Side-chain replacements in a nanobody against a bacterial DUF488 family protein

The target was a bacterial DUF488 family protein: MMGRMVALARVYDEVTDAGALRVLVDRLWPRGVRRDDPRVGQWLPEVAPSNELRRWYGHRAEEYDEFARRYAQELADGDARIAFHRLAALAHAEPVTLVTATREVDLSHLTVLAGLLDARDDA

The starting nanobody, numbered sequentially rather than by an antibody scheme, was: EVQLVESGGGLVQPGRSLTLSCAASGFTFRPSRSGWYRQAPGKQRELVAAILAGFTNYADSVKGRFTISRDNAKNSIYLQMNSLRPEDTALYYCAATNYARPANYWGQGTQVTVSS

A model of the two together, with the target as the first chain:
Amino acid sequence: MMGRMVALARVYDEVTDAGALRVLVDRLWPRGVRRDDPRVGQWLPEVAPSNELRRWYGHRAEEYDEFARRYAQELADGDARIAFHRLAALAHAEPVTLVTATREVDLSHLTVLAGLLDARDDA
Amino acid sequence: EVQLVESGGGLVQPGRSLTLSCAASGFTFRPSRSGWYRQAPGKQRELVAAILAGFTNYADSVKGRFTISRDNAKNSIYLQMNSLRPEDTALYYCAATNYARPANYWGQGTQVTVSS
């Protein structure tokens, strides 16, 4: 895949992406993380999946495709749309790391965001 | 170890169709962004089509003629190429991105030649 890819990280893991703009994309603030913790960077909770979608999904691999479809629909409207456009602008302008408290990064909303951002850059 | 193996290329006349297949081992297309690239002689490799969970993106030159799809049970992606033109002649590569172990994976390519 050509073009700039965003990086993905757990907030609790060692920072290895020096120089990247970190953006926390969880709706809820990570447990045990201070508000001034440099591992978080910017907090953009409006881009996160709705609570209803998150609870339905439960990070089940067999539901990933449907989760991604519904999440993309949420990102097409309202505050989520505005937040996604802001995130896309940041990722276009500089290296970005998407940050989450979720243990299962591969099945998280981060991979859907990364895929959607990559799809925009392919244009 | 990851392998992406393309198949389905060949020589066809303009206006005909081909279906390319890419099977993965050591890698799962769900939940990864994956797709097809092509490279004609003397040209840079270019994106043809990409897919993530039904979200698709196409190069302008192939919109309406090509369709990408994924079969999770067979761990495969496909490219249906209709109304083929001589300018579609290229080596077609299957590609995928693993975000958790950030790496790009590429197949060896399958040749498509469209000629009278």
């Amino acid at each position: 895949m050509m073009g700039r890819m965003v990086a993905l990280a757990r907030v609790y893991d060692e920072v290895t992406d020096a120089g990247a703009l970190r953006v926390l994309v969880d709706r809820l603030w990570p447990r045990g993380v201070r508000r001034d913790d440099p591992r978080v960077g910017q907090w953009l909770p409006e881009v996160a999946p709705s609570n209803e979608l998150r609870r339905w999904y439960g990070h089940r691999a067999e539901e990933y495709d449907e989760f991604a479809r519904r999440y993309a629909q949420e990102l097409a409207d309202g505050d989520a749309r505005i937040a996604f456009h802001r995130l896309a602008a940041l990722a276009h302008a500089e290296p970005v790391t998407l940050v989450t408290a979720t243990r299962e990064v591969d099945l998280s909303h981060l991979t859907v965001l990364a895929g959607l951002l990559d799809a925009r850059d392919d244009a | 170890e990851v392998q992406l193996v393309e198949s389905g290329g060949g020589l066809v006349q303009p206006g005909r169709s081909l279906t390319l297949s890419c099977a993965a081992s050591g890698f799962t297309f769900r939940p990864s962004r994956s797709g097809w690239y092509r490279q004609a002689p003397g040209k840079q490799r270019e994106l043809v089509a990409a897919i993530l969970a039904g979200f698709t993106n196409y190069a302008d030159s192939v919109k309406g003629r090509f369709t990408i799809s994924r079969d999770n049970a067979k761990n495969s992606i496909y490219l249906q190429m209709n109304s083929l033109r001589p300018e579609d002649t290229a080596l077609y590569y299957c590609a995928a991105t693993n975000y958790a172990r950030p790496a790009n994976y590429w197949g060896q390519g399958t040749q498509v030649t469209v000629s009278s």

All structures and binding effects here were computed, not measured, and may be mistaken.

The first design, N57Q in the nanobody's CDR2, outperformed the starting sequence in silico. N57 had only grazed target D122, whereas Q57 rested against target A119 and hydrogen-bonded to its backbone. The extra methylene probably brought the amide within reach of that helix. Although binder N72 lost its hydrogen bond to target D65, this design became the parent.

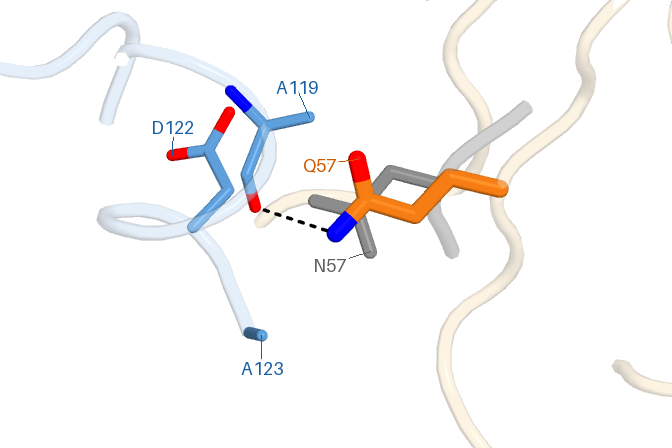
N57Q near target A119, D122 and A123, with the old side chain gray, the new one orange and target residues blue. Dashes in these pictures mark polar contacts in a single prediction; only those that persist from model to model count as bonds in the text.

R33S in CDR1 brought a large predicted loss. The parent's arginine lay along target G115, D118, A119 and D122, forming a salt bridge with D122. The serine design could not be placed reliably, so its contacts are unknown, but so short a side chain presumably could not span that surface.

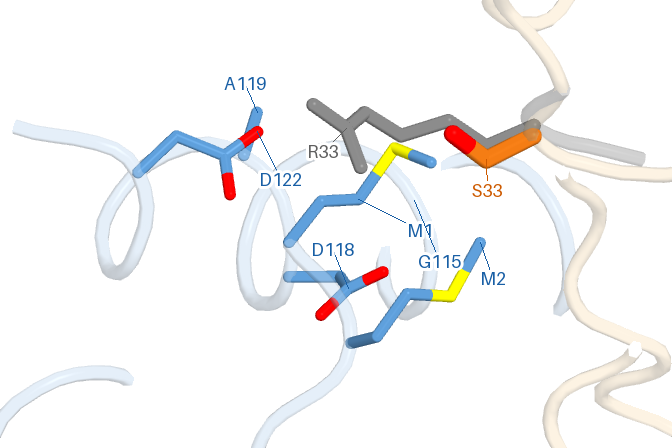
R33S beside target G115, D118, A119 and D122.

With A95S, at the base of CDR3, the modelled interaction stayed about the same. Alanine had touched target M2, and serine found no lasting partner, suggesting that this small contact mattered little.

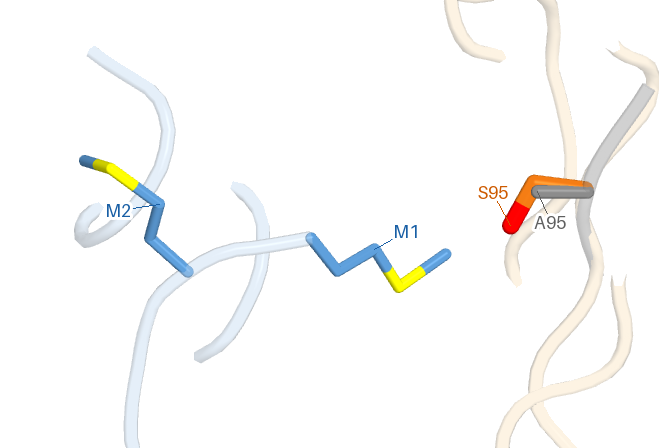
A95S with target M1 and M2.

T97E in CDR3 was predicted to weaken binding. Threonine had sat against target M5, while glutamate met M2 and came close to D118, where the like charges probably repelled. Binder N72 regained its hydrogen bond to target D65, but binder Y37 lost its bond to D122, and binder Y99 drew away from M5 and G115.

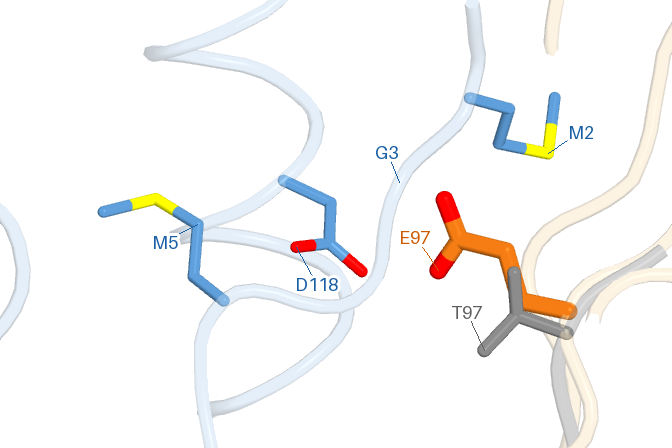
T97E among target M2, M5 and D118.

The CDR3 pair Y99I/R101K came out level with the parent. Tyrosine had covered target M5, L8, A114, G115 and D118, hydrogen-bonding to the last, and isoleucine kept only M5 and L8. Neither residue at 101 engaged the target steadily. The pose shifted, with binder R33 moving its salt bridge from target D122 to D118, which may have helped compensate.

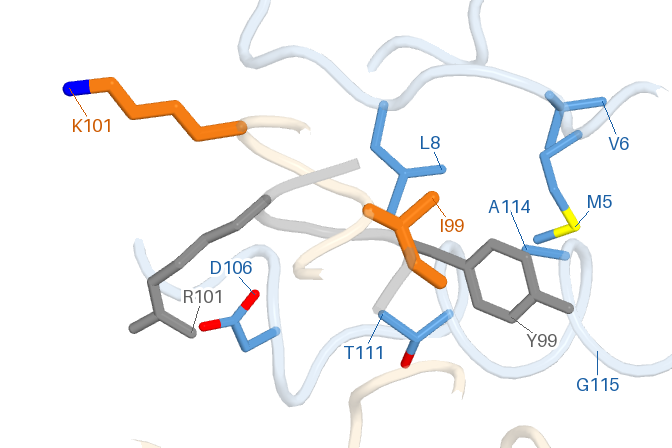
Y99I/R101K with target M5, L8, A114 and G115.

R33T/F55Q, spanning CDR1 and CDR2, underperformed in silico. Threonine gave up the salt bridge and only brushed target M1, M2 and D118. The F55 ring had leaned on target A68, R69 and A72, where glutamine made no persistent contact. Either replacement, or both, could have caused the loss.

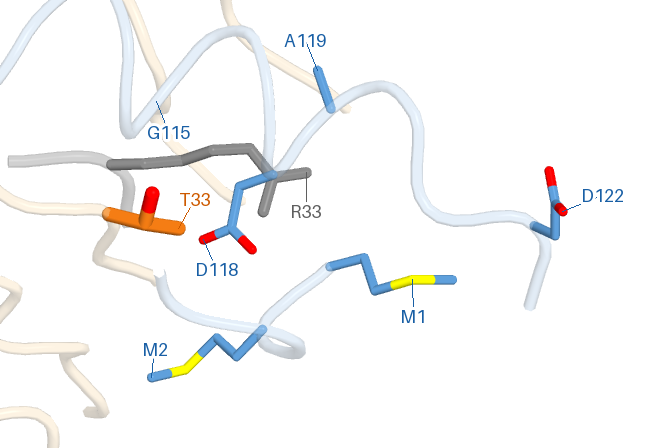
R33T near target M1, M2, D118 and D122.

Q57F made the nanobody less likely to bind, by the model. Phenylalanine still touched target A119 but could not hydrogen-bond to its backbone, and binder Y37, A53 and P102 lost contacts too. The glutamine's value therefore seemed to lie in its amide as well as its reach.

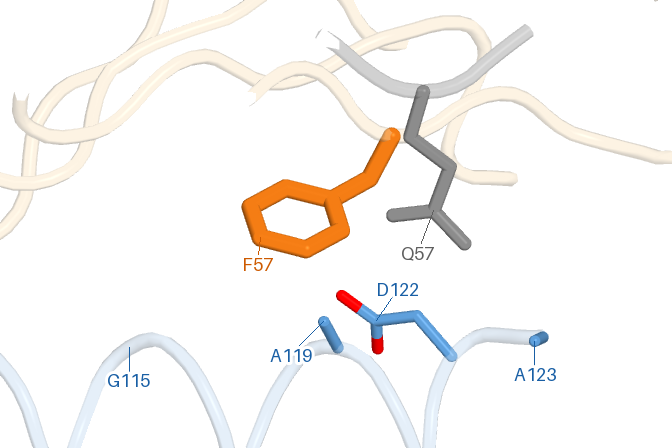
Q57F beside target A119, D122 and A123.

The modelled interaction got weaker with R33K. Lysine formed salt bridges to target D118 and D122, yet lacked arginine's close fit along the helix, and binder Y37 and L47 lost their hydrogen bond and contact, respectively, with D122. Positive charge alone was apparently not enough.

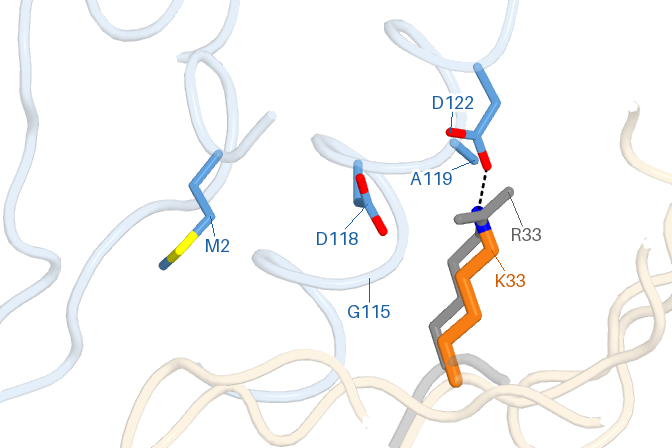
R33K facing target D118 and D122.

R33H also gave a predicted loss. Histidine, shorter than arginine and mostly neutral, only skimmed target D118 and A119 and made no salt bridge. The same interactions of binder Y37 and L47 disappeared, suggesting that position 33 helped seat the neighboring framework against target D122.

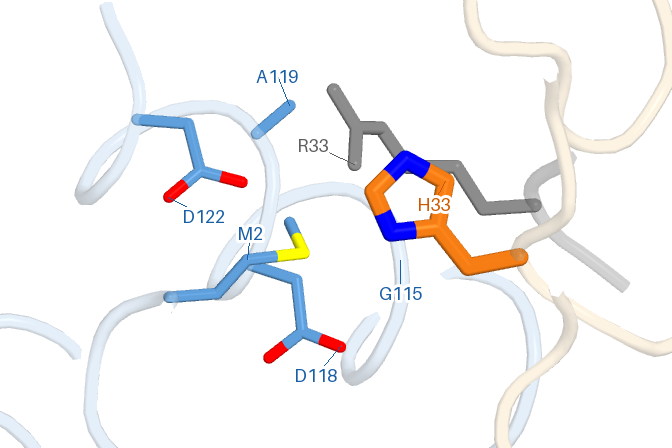
R33H with target D118, A119 and D122.

R33K/F55L underperformed the parent in silico. Here lysine paired with target D118 only, while leucine kept target R69 and A72 but no longer reached A68. Since R33K had been unfavorable alone, this design did not establish whether leucine carried a cost of its own.

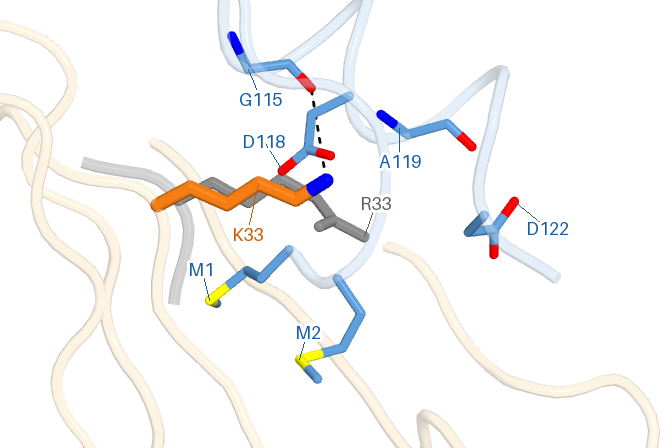
R33K among target G115, D118, A119 and D122.

R33M was predicted to weaken binding. Methionine lay against target M1, G115 and A119 but left D118 and D122 without arginine's contacts. Taken with the lysine result, this suggested that the site favored surface coverage and a polar group together.

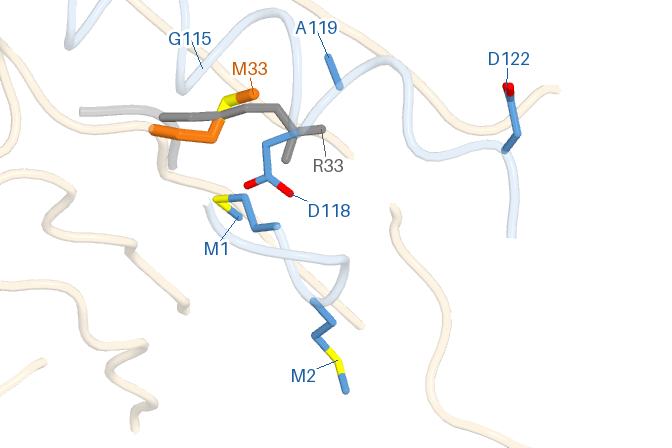
R33M near target M1, G115 and A119.

Y99F in CDR3 left predicted binding essentially unchanged. Phenylalanine covered the same target residues as tyrosine, losing only the hydrogen bond to D118. As with the earlier isoleucine, the hydroxyl appeared dispensable while nonpolar contact with target M5 and L8 remained.

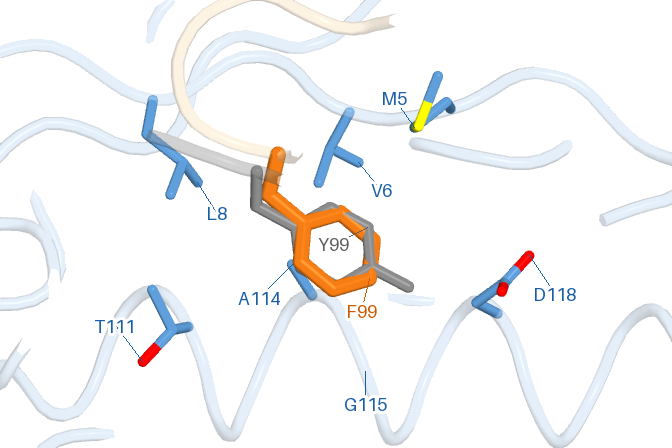
Y99F against target M5, L8, A114, G115 and D118.

N104S, late in CDR3, produced neither a clear predicted gain nor a loss. Asparagine had glancing contact with target M2 and M5, and serine was similarly loose near M1. Binder N72 recovered its hydrogen bond to target D65 without evident benefit, and the parent still carried only N57Q.

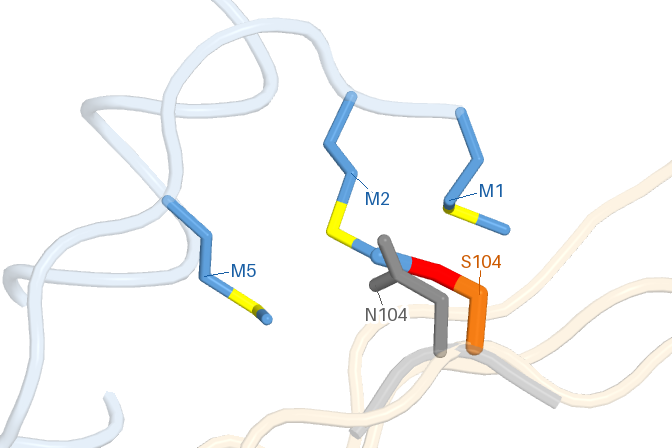
N104S beside target M1, M2 and M5.

With P31Y/R33Y in CDR1, the modelled interaction got much stronger. Proline had scarcely reached target Y64, D106 and T111, whereas Y31 settled against Y64, D106 and L107. Y33 covered target M1, D118, A119 and D122, exchanging arginine's salt bridge for a hydrogen bond to D122. Binder Y37 also gained contact with D122, although binder R30 and Y99 gave up some packing.

Plausibly, one ring filled space that proline had left open, while the other supplied both a broad face and a polar tip. Neither replacement was tested alone, so the gain belongs to the pair. Both joined N57Q in the new parent.

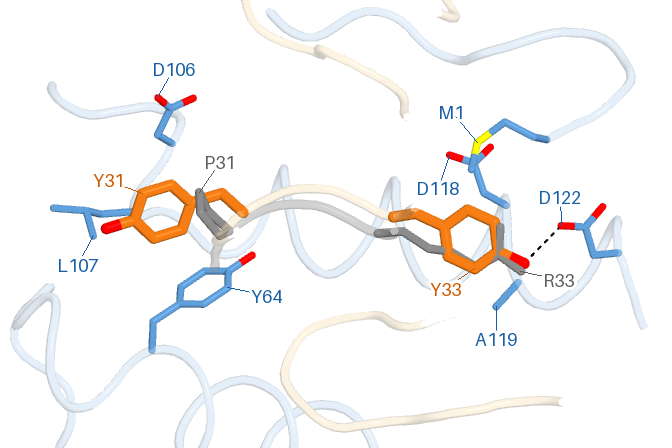
P31Y/R33Y with target M1, Y64, D106, L107, D118, A119 and D122.

L52V in CDR2 underperformed this parent in silico. Leucine had reached target G115 and L116, but valine touched only G115, and nearby binder A53 and F55 lost contact with target D65 and A68. Binder Y99 gained contacts, yet these apparently could not make up for the shorter side chain.

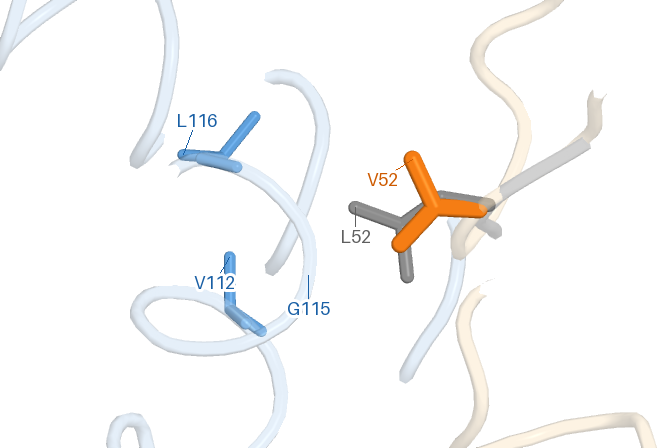
L52V near target V112, G115 and L116.

Y33G/A96R, in CDR1 and CDR3, was far less likely to bind, by the model. No dependable pose emerged. Glycine removed the ring and its hydrogen bond to target D122, while arginine added bulk and charge where alanine had made no stable target contact. The result echoed R33S, though A96R may also have contributed.

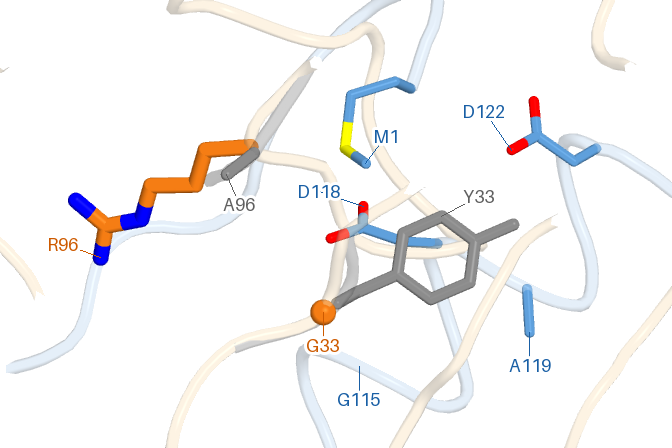
Y33G/A96R laid onto the parent's pose, with target M1, D118, A119 and D122.

P102R in CDR3 was predicted to strengthen binding. Proline had touched target M5 and A7. Arginine kept those, extended to target V6 and P95, and hydrogen-bonded to the target's T97 and V96 backbone. No salt bridge appeared, so the gain probably came from reach and hydrogen bonding along the target's strands. This replacement was kept.

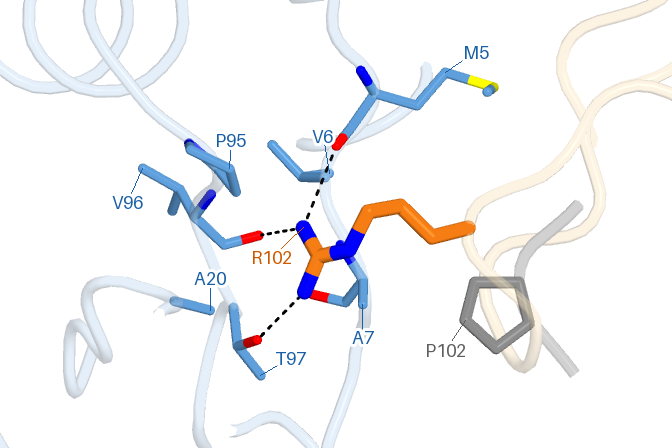
P102R with target M5, V6, A7, P95, V96 and T97.

The best design overall, P31Y/R33Y/N57Q/P102R, far outperformed the start in silico and had a confidently predicted interface: EVQLVESGGGLVQPGRSLTLSCAASGFTFRYSYSGWYRQAPGKQRELVAAILAGFTQYADSVKGRFTISRDNAKNSIYLQMNSLRPEDTALYYCAATNYARRANYWGQGTQVTVSS

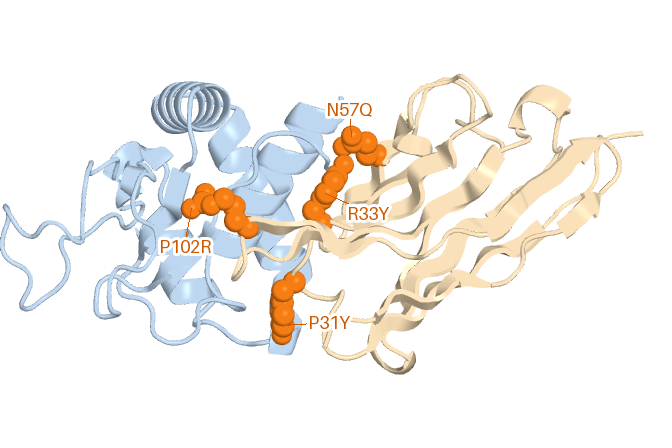
The final complex, with the target pale blue, the binder pale orange and side chains that differ from the start as orange spheres.

Against this target, the predictions favored close coverage of the helix from A114 to D122, with polar groups meeting its aspartates and backbone. Binder position 33 did best with a large side chain that both covered the helix and bonded to D122: arginine, or tyrosine alongside Y31, which reached target Y64 and L107. Leucine was preferred over valine at 52, and glutamine over asparagine or phenylalanine at 57. Binder Y37 and L47 flanked target D122, while on another target helix binder F55 covered A68, R69 and A72, and binder R30 and R70 paired with D65, though none of these was tested alone.

In CDR3, the predictions favored arginine at 102 to reach the target's strands and accepted other hydrophobic residues at 99, while the modest replacements at 95, 101 and 104 made little difference. They argued against small residues at 33, side chains there offering only charge or only nonpolar bulk, and an acidic residue at binder 97 beside target D118.